Side-chain changes in a minibinder against PilT

The target was the bacterial twitching motility protein PilT.

Target sequence: MRLLLDTSTFLWWITDSDRLSKKGRDLLAGGRHDVWFSAVSSWEIVIKAALGRVTLPRDSEHFIAEQISINAFQVLPIHLKHTLKVASLPSLHRDPFDRLLIAQALSEDFTILSGDSQVAAYPVPVVW

Starting binder sequence: GLRAEKKRLEKEFKKKEKAYNAKVKKLKKARKAAAEKGDEKAALVAYLLAVAKVLKPYRKIRDAYNRSIDRIDRLLAAQ

This is the structural model for those sequences.
């Protein structure tokens, strides 16, 4: 399965949070799936850390790069087609990070690993 | 044969996975105890450094195991 992490799932995985579902934890722990981290999520983390809404143990650039390497996640860059795909999404909520992540998943045929009911309301594969 | 080899590899890997999970569980408890003393950021830093030392070699073992199982499964499917 080609799994695309949302931002919260990534943070809950690396901190071993109880917020991560048992199914989500099992999918990540096995090393059997192709797991991707989006540049959208690094952008969201940088902004939230600057606002004090996420606590990082060190600067965002080194921390995110280290965690991607440690976990051997694939990195999904933002392409023009992803940003344009957002225009065809239904207007279900306002979060621009979620909407771009959903557009990426539709464009590249990912299943999103997310516990967010607002993400699951879109016509995109979601597991939790 | 191939099925017997697969079963042997699965048994060996389950032992290593169990040992890894036990190490991580101890690190999680140590992090929780340290955070209760009032410095959550320092507890998180220590946990992430300690986990990296355990995770990196375990990931190599796990990935080698997954490659061996995938090879055996491809050979079985070709029969």
């Amino acid at each position: 399965m080609r799994l695309l992490l949302d931002t919260s799932t990534f943070l809950w995985w690396i901190t071993d949070s109880d917020r991560l579902s048992k199914k989500g934890r099992d999918l990540l722990a096995g090393g059997r799936h192709d797991v991707w981290f989006s540049a959208v999520s690094s952008w969201e983390i940088v902004i939230k850390a600057a606002l004090g809404r996420v606590t990082l143990p060190r600067d965002s650039e080194h921390f995110i790069a280290e965690q991607i390497s440690i976990n051997a996640f694939q990195v999904l860059p933002i392409h023009l087609k992803h940003t344009l795909k957002v225009a065809s999404l239904p207007s279900l909520h306002r979060d621009p990070f979620d909407r771009l992540l959903i557009a990426q998943a539709l464009s590249e045929d990912f299943t999103i690993l997310s516990g967010d009911s607002q993400v699951a309301a879109y016509p995109v594969p979601v597991v939790w | 044969g191939l099925r017997a080899e697969k079963k042997r590899l699965e048994k060996e890997f389950k032992k290593k996975e169990k040992a890894y999970n036990a190490k991580v569980k101890k690190l999680k408890k140590a992090r929780k105890a340290a955070a209760e003393k009032g410095d959550e950021k320092a507890a998180l830093v220590a946990y992430l450094l300690a986990v990296a030392k355990v995770l990196k070699p375990y990931r190599k073992i796990r990935d080698a195991y997954n490659r061996s199982i995938d090879r055996i499964d491809r050979l079985l499917a070709a029969q």

All structures and shifts in binding described here were computed, and none was measured.

The first variant put lysine in place of Leu55, a residue on the binder's second helix that rested against the target's Ile70. Computed binding went up sharply, and this became the working design. Lys55 kept the Ile70 contact, while the binder's Tyr47 gained a hydrogen bond to the backbone of target Thr15. Lysine may have suited the site because its long carbon chain can cover isoleucine while its charged tip reaches polar surroundings.

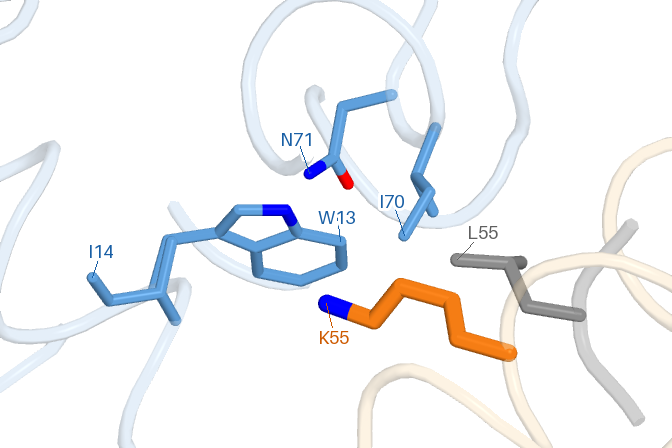
Lysine in place of Leu55 near target Ile70 and Asn71, with the old side chain gray, the new one orange and target residues blue. Only one of the repeated predictions is pictured each time, with dashes for its possible hydrogen bonds; the text counts only contacts that most of the models share.

Next came phenylalanine in place of Leu49, which touched the target's Pro57 and Phe63, and glutamate in place of Lys56, which touched its Ile70. Predicted binding stayed about level, and neither change was kept. Phe49 met Pro57 but not Phe63, and Glu56 still lay against Ile70, suggesting that this contact did not need a positive charge.

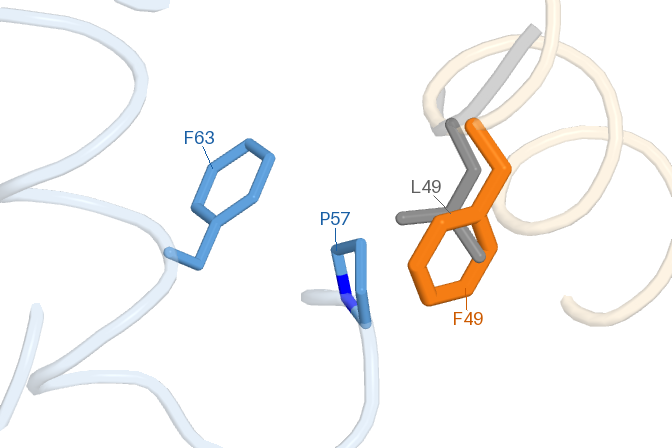
Phenylalanine in place of Leu49, with target Pro57 and Phe63.

Also on the second helix, glutamine went in place of Leu44 and arginine in place of Leu48. Leu44 had contacted target Thr55, and Leu48 target Thr15 and Phe63. The pair was predicted to weaken binding greatly, and the binder could not be placed reliably. Burying a charge beside Phe63 could have been costly, though the arginine was never tested alone.

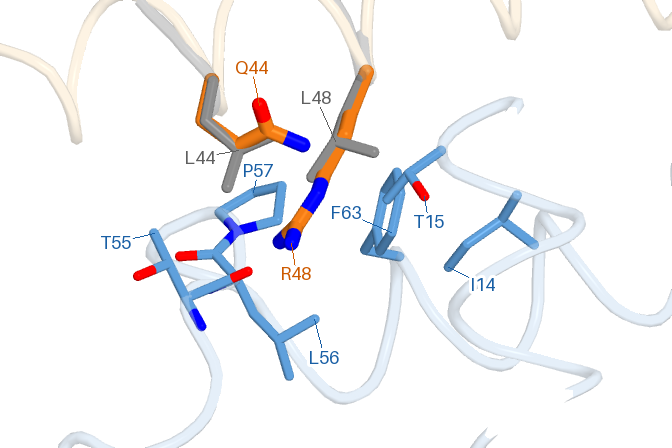
Arginine in place of Leu48 and glutamine in place of Leu44, overlaid on the earlier pose near target Thr15, Thr55 and Phe63.

Asparagine in place of Lys55 shortened the side chain lying against target Ile70. Computed binding went far down. Asn55 only grazed the isoleucine, so polarity without length was apparently not enough.

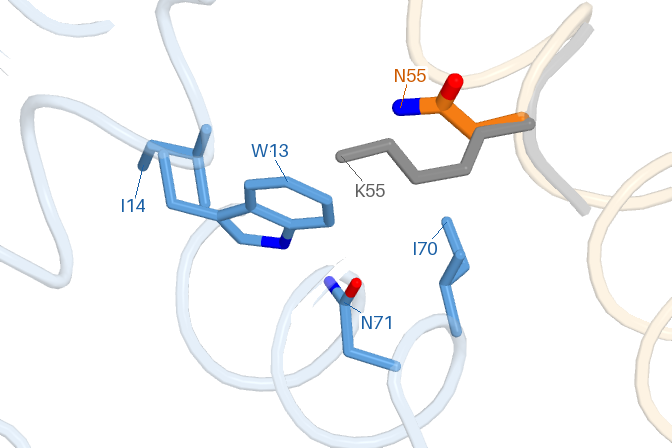
Asparagine in place of Lys55, with target Ile70 and Asn71.

Another variant combined tryptophan in place of Lys56, beside target Ile70, with tyrosine in place of Arg62, which hydrogen-bonded to the target's Ala29 backbone and lay over Gly30 and Gly31. It was predicted to weaken binding. Trp56 reached target Glu66, Ser69 and Ile70, and Tyr62 bonded to both glycine backbones. However, the binder's Lys28 lost its salt bridge to target Asp18, and such losses may have outweighed the gains.

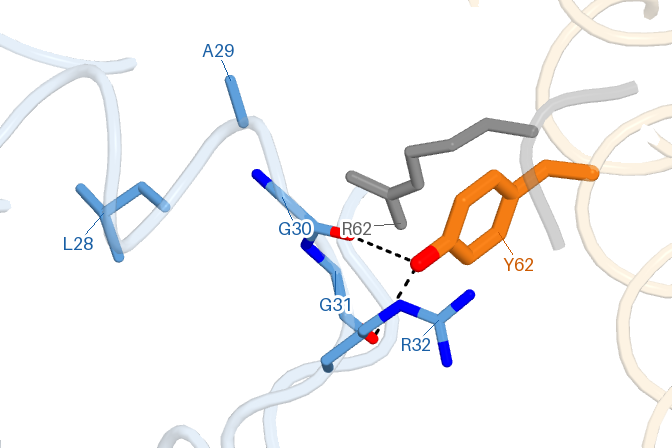
Tyrosine in place of Arg62, with target Ala29, Gly30 and Gly31.

Tyrosine was then tried in place of Lys41, which touched target Thr55 from early in the second helix. Computed binding went down. The ring spread over target Thr55, Leu56 and Pro57, with a hydrogen bond to the Arg58 backbone, but binder residues Val24, Leu44 and Tyr47 each lost a contact. Its bulk perhaps nudged the binder out of position.

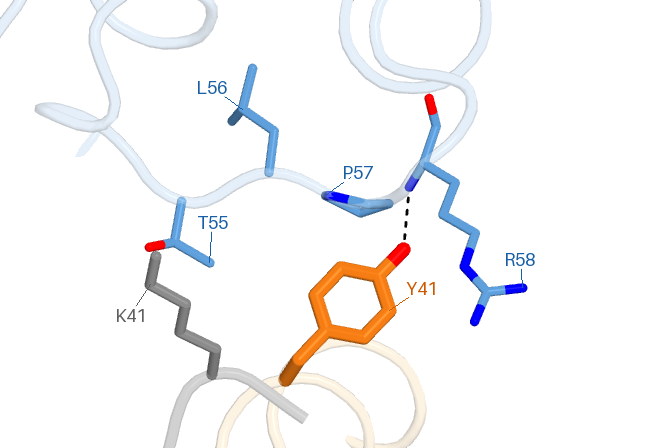
Tyrosine in place of Lys41, with target Thr55 through Arg58.

Histidine in place of Asn66 altered a residue that hydrogen-bonded to the target's Gly30 backbone and to its Arg32. This change was predicted to weaken binding. His66 kept both bonds, and the only loss was between binder Arg62 and target Gly31, so the contacts explained little.

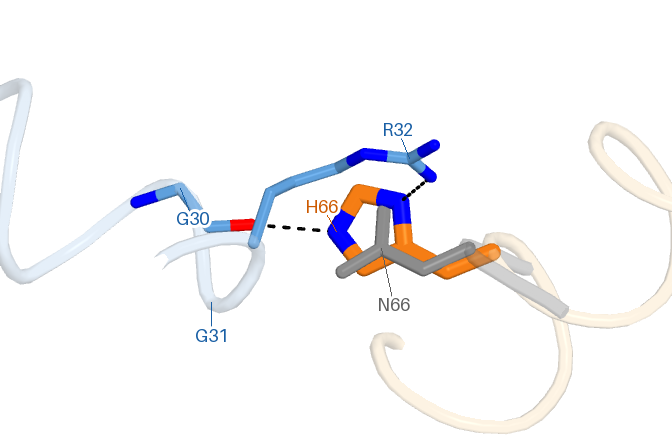
Histidine in place of Asn66, with target Gly30, Gly31 and Arg32.

With methionine in place of Lys55, the neighbour of target Ile70, computed binding went down steeply. Met55 still touched Ile70, but the binder's Lys56 and Arg59 no longer did. Methionine is nearly as long as lysine but uncharged, which suggested that the amino group mattered as well as reach.

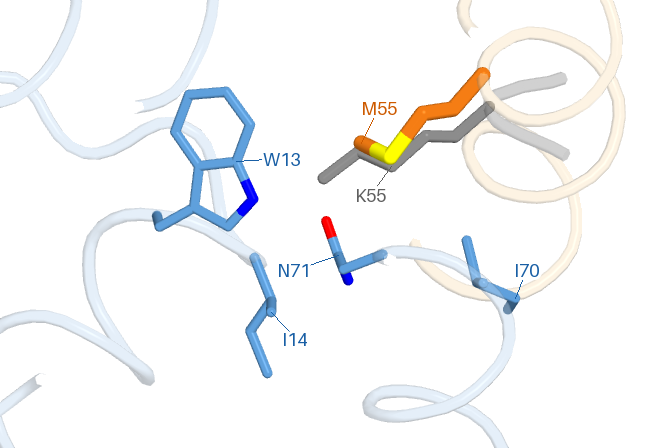
Methionine in place of Lys55, with target Ile70 and Asn71.

Three changes came together: arginine in place of Lys28, and phenylalanine in place of both Leu49 and Asp70. Lys28, on the first helix, had formed salt bridges with target Asp16 and Asp18, Leu49 had touched target Pro57 and Phe63, and Asp70 had paired with target Arg32. Predicted binding fell heavily, leaving no trustworthy arrangement of the complex. Disturbed charge pairing was one possible cause, but no single change could be blamed.

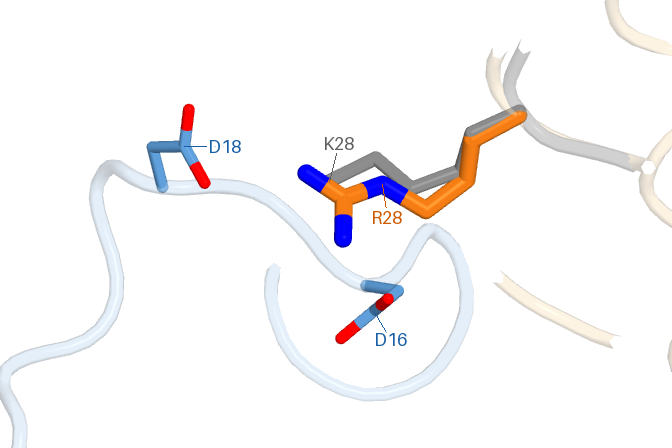
Arginine in place of Lys28, overlaid on the earlier pose near target Asp16 and Asp18.

The next variant had leucine in place of Lys55, tyrosine in place of Arg62 and threonine in place of Asn66. Between them, the old residues had contacted the target's Ile70 and its stretch from Ala29 to Arg32. Computed binding went down a long way, and the binder's position was uncertain. Losing Lys55 probably contributed, given the earlier comparison with leucine.

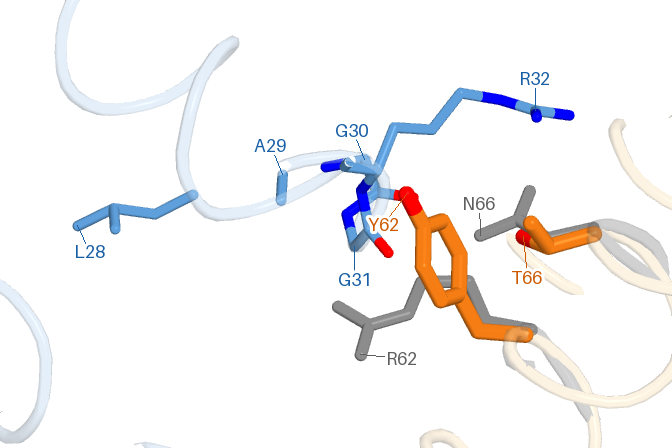
Tyrosine in place of Arg62 and threonine in place of Asn66, overlaid on the earlier pose near target Leu28 through Arg32.

Phenylalanine in place of Tyr47 was paired with lysine in place of Val51. Tyr47 had leaned on target Thr15 and bonded to its backbone, whereas Val51 had no consistent partner. Computed binding went up, and both changes joined the working design. Phe47 lay against target Thr15 and Asp16, Lys51 hydrogen-bonded to the target's Trp13 backbone, and binder Leu48 gained contact with target Ile14. Lysine plausibly spanned a gap that valine could not, though either change may have brought the gain.

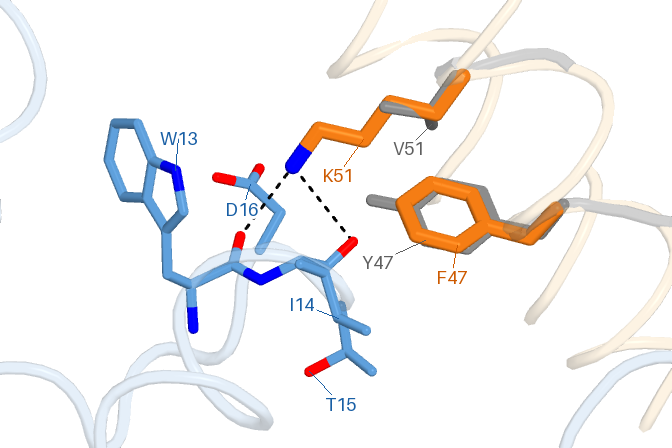
Phenylalanine in place of Tyr47 and lysine in place of Val51, with target Trp13 through Asp16.

From there, valine went in place of Lys51, leucine in place of Lys55 and methionine in place of Arg62. The old residues had hydrogen-bonded, respectively, to the target's Trp13 backbone, Asn71 and Ala29 backbone. The combination was predicted to weaken binding severely and gave no dependable pose. None of the new side chains could donate those bonds, a likely reason for the drop.

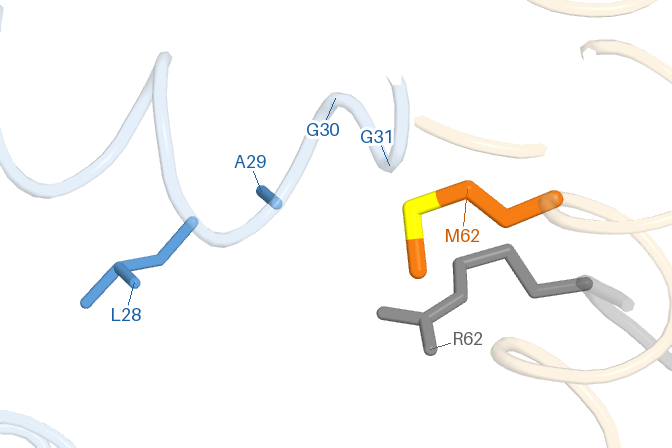
Methionine in place of Arg62, with target Leu28 through Gly31.

Another variant carried lysine in place of Ala19, a first-helix residue without a regular contact, leucine in place of Lys55, which met target Ile70 and Asn71, and arginine in place of Asp70, the partner of target Arg32. Computed binding went down. Leu55 kept Ile70 but lacked the Asn71 bond, and neither Lys19 nor Arg70 engaged the target steadily. This fitted a preference for lysine at position 55 without isolating it.

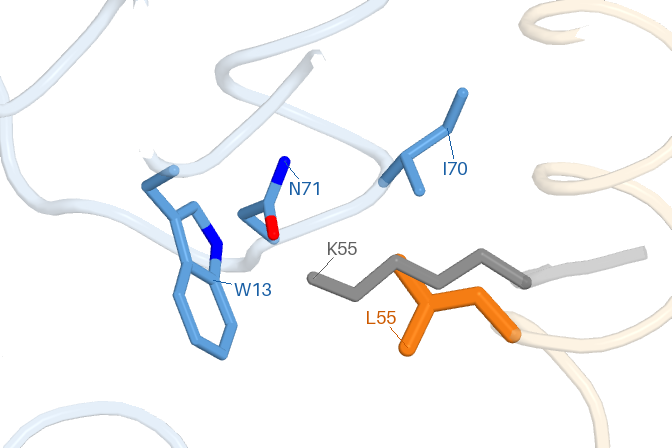
Leucine in place of Lys55, with target Trp13, Ile70 and Asn71.

Phenylalanine in place of Leu49, alanine in place of Lys51 and tyrosine in place of Asn66 followed. On the target, Leu49 had touched Pro57, Lys51 Trp13, and Asn66 Gly30 and Arg32. A large loss of binding was predicted. Phe49 retained Pro57, but Ala51 made no lasting contact, and Tyr66 kept the hydrogen bond to Gly30 without the one to Arg32. Either missing bond, or the added bulk, could have contributed.

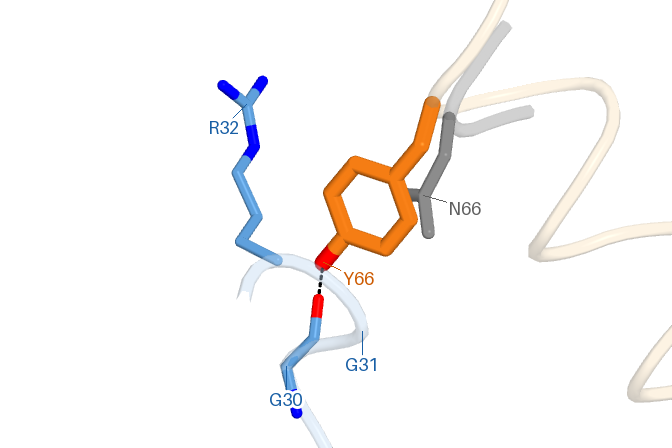
Tyrosine in place of Asn66, with target Gly30, Gly31 and Arg32.

Glutamine in place of Leu44, next to target Thr55, was combined with leucine in place of Lys51, the donor to the target's Trp13 backbone. Computed binding hardly moved, and the working design stood. Gln44 still touched Thr55, Leu51 settled against target Thr15, and binder Lys55 switched its hydrogen bond from target Asn71 to Trp13, perhaps compensating. The tolerance of Gln44 here also made Arg48 the likelier culprit in their earlier pairing.

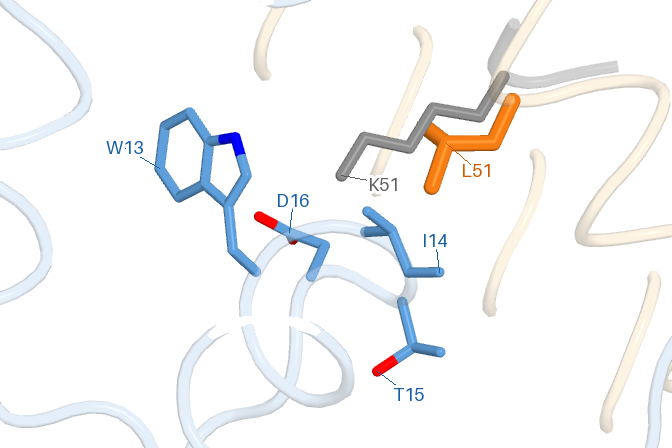
Leucine in place of Lys51, with target Trp13 through Asp16.

Alanine in place of Arg59 came with glutamine in place of both Arg62 and Asp70. The arginines had bonded to the target backbone at Ile70 and Ala29, respectively, and the aspartate had paired with target Arg32. These changes were predicted to strengthen binding and were kept. Ala59 touched Ile70 without the bond, Gln62 preserved the Ala29 bond, Gln70 had no stable partner, and binder Leu48 picked up target Pro57. Shorter side chains may have let the helix seat better, but the contacts did not clearly explain the gain.

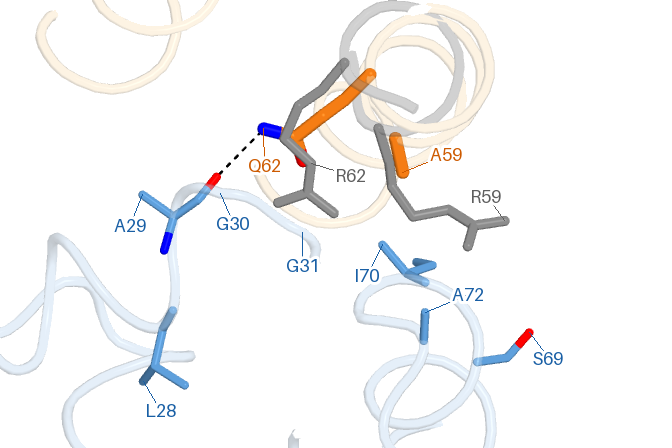
Glutamine in place of Arg62 and alanine in place of Arg59, with target Ala29, Gly30 and Ile70.

That variant was the best overall, with computed binding far above the start. It carried Phe47, Lys51, Lys55, Ala59, Gln62 and Gln70.

Final binder sequence: GLRAEKKRLEKEFKKKEKAYNAKVKKLKKARKAAAEKGDEKAALVAFLLAKAKVKKPYAKIQDAYNRSIQRIDRLLAAQ

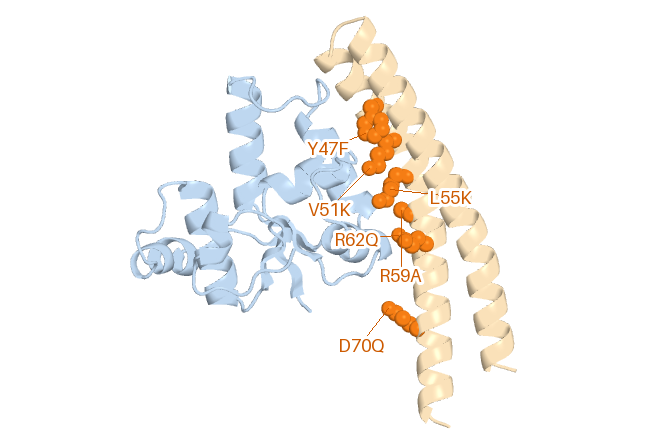
The whole final complex, with the target pale blue, the binder pale orange and side chains that differ from the start as orange spheres.

Against this surface, the predictions most clearly favored lysine at binder position 55, combining length against target Ile70 with a charged tip near Asn71. They also favored a hydrophobic patch of binder Val45, Phe47, Leu48 and Leu49 over target Ile14, Thr15, Pro57 and Phe63. Around it, the best design paired Lys28 with target Asp16 and Asp18, and offered hydrogen bonds to the target backbone from Lys51, Gln62 and Asn66, although leucine was tolerated at 51 in one combination. Arginines at 59 and 62 and the salt bridge to target Arg32 were dispensable together. The predictions argued against leucine, methionine or asparagine at binder position 55, the rings tried at 41 and 66, and probably a charge at 48.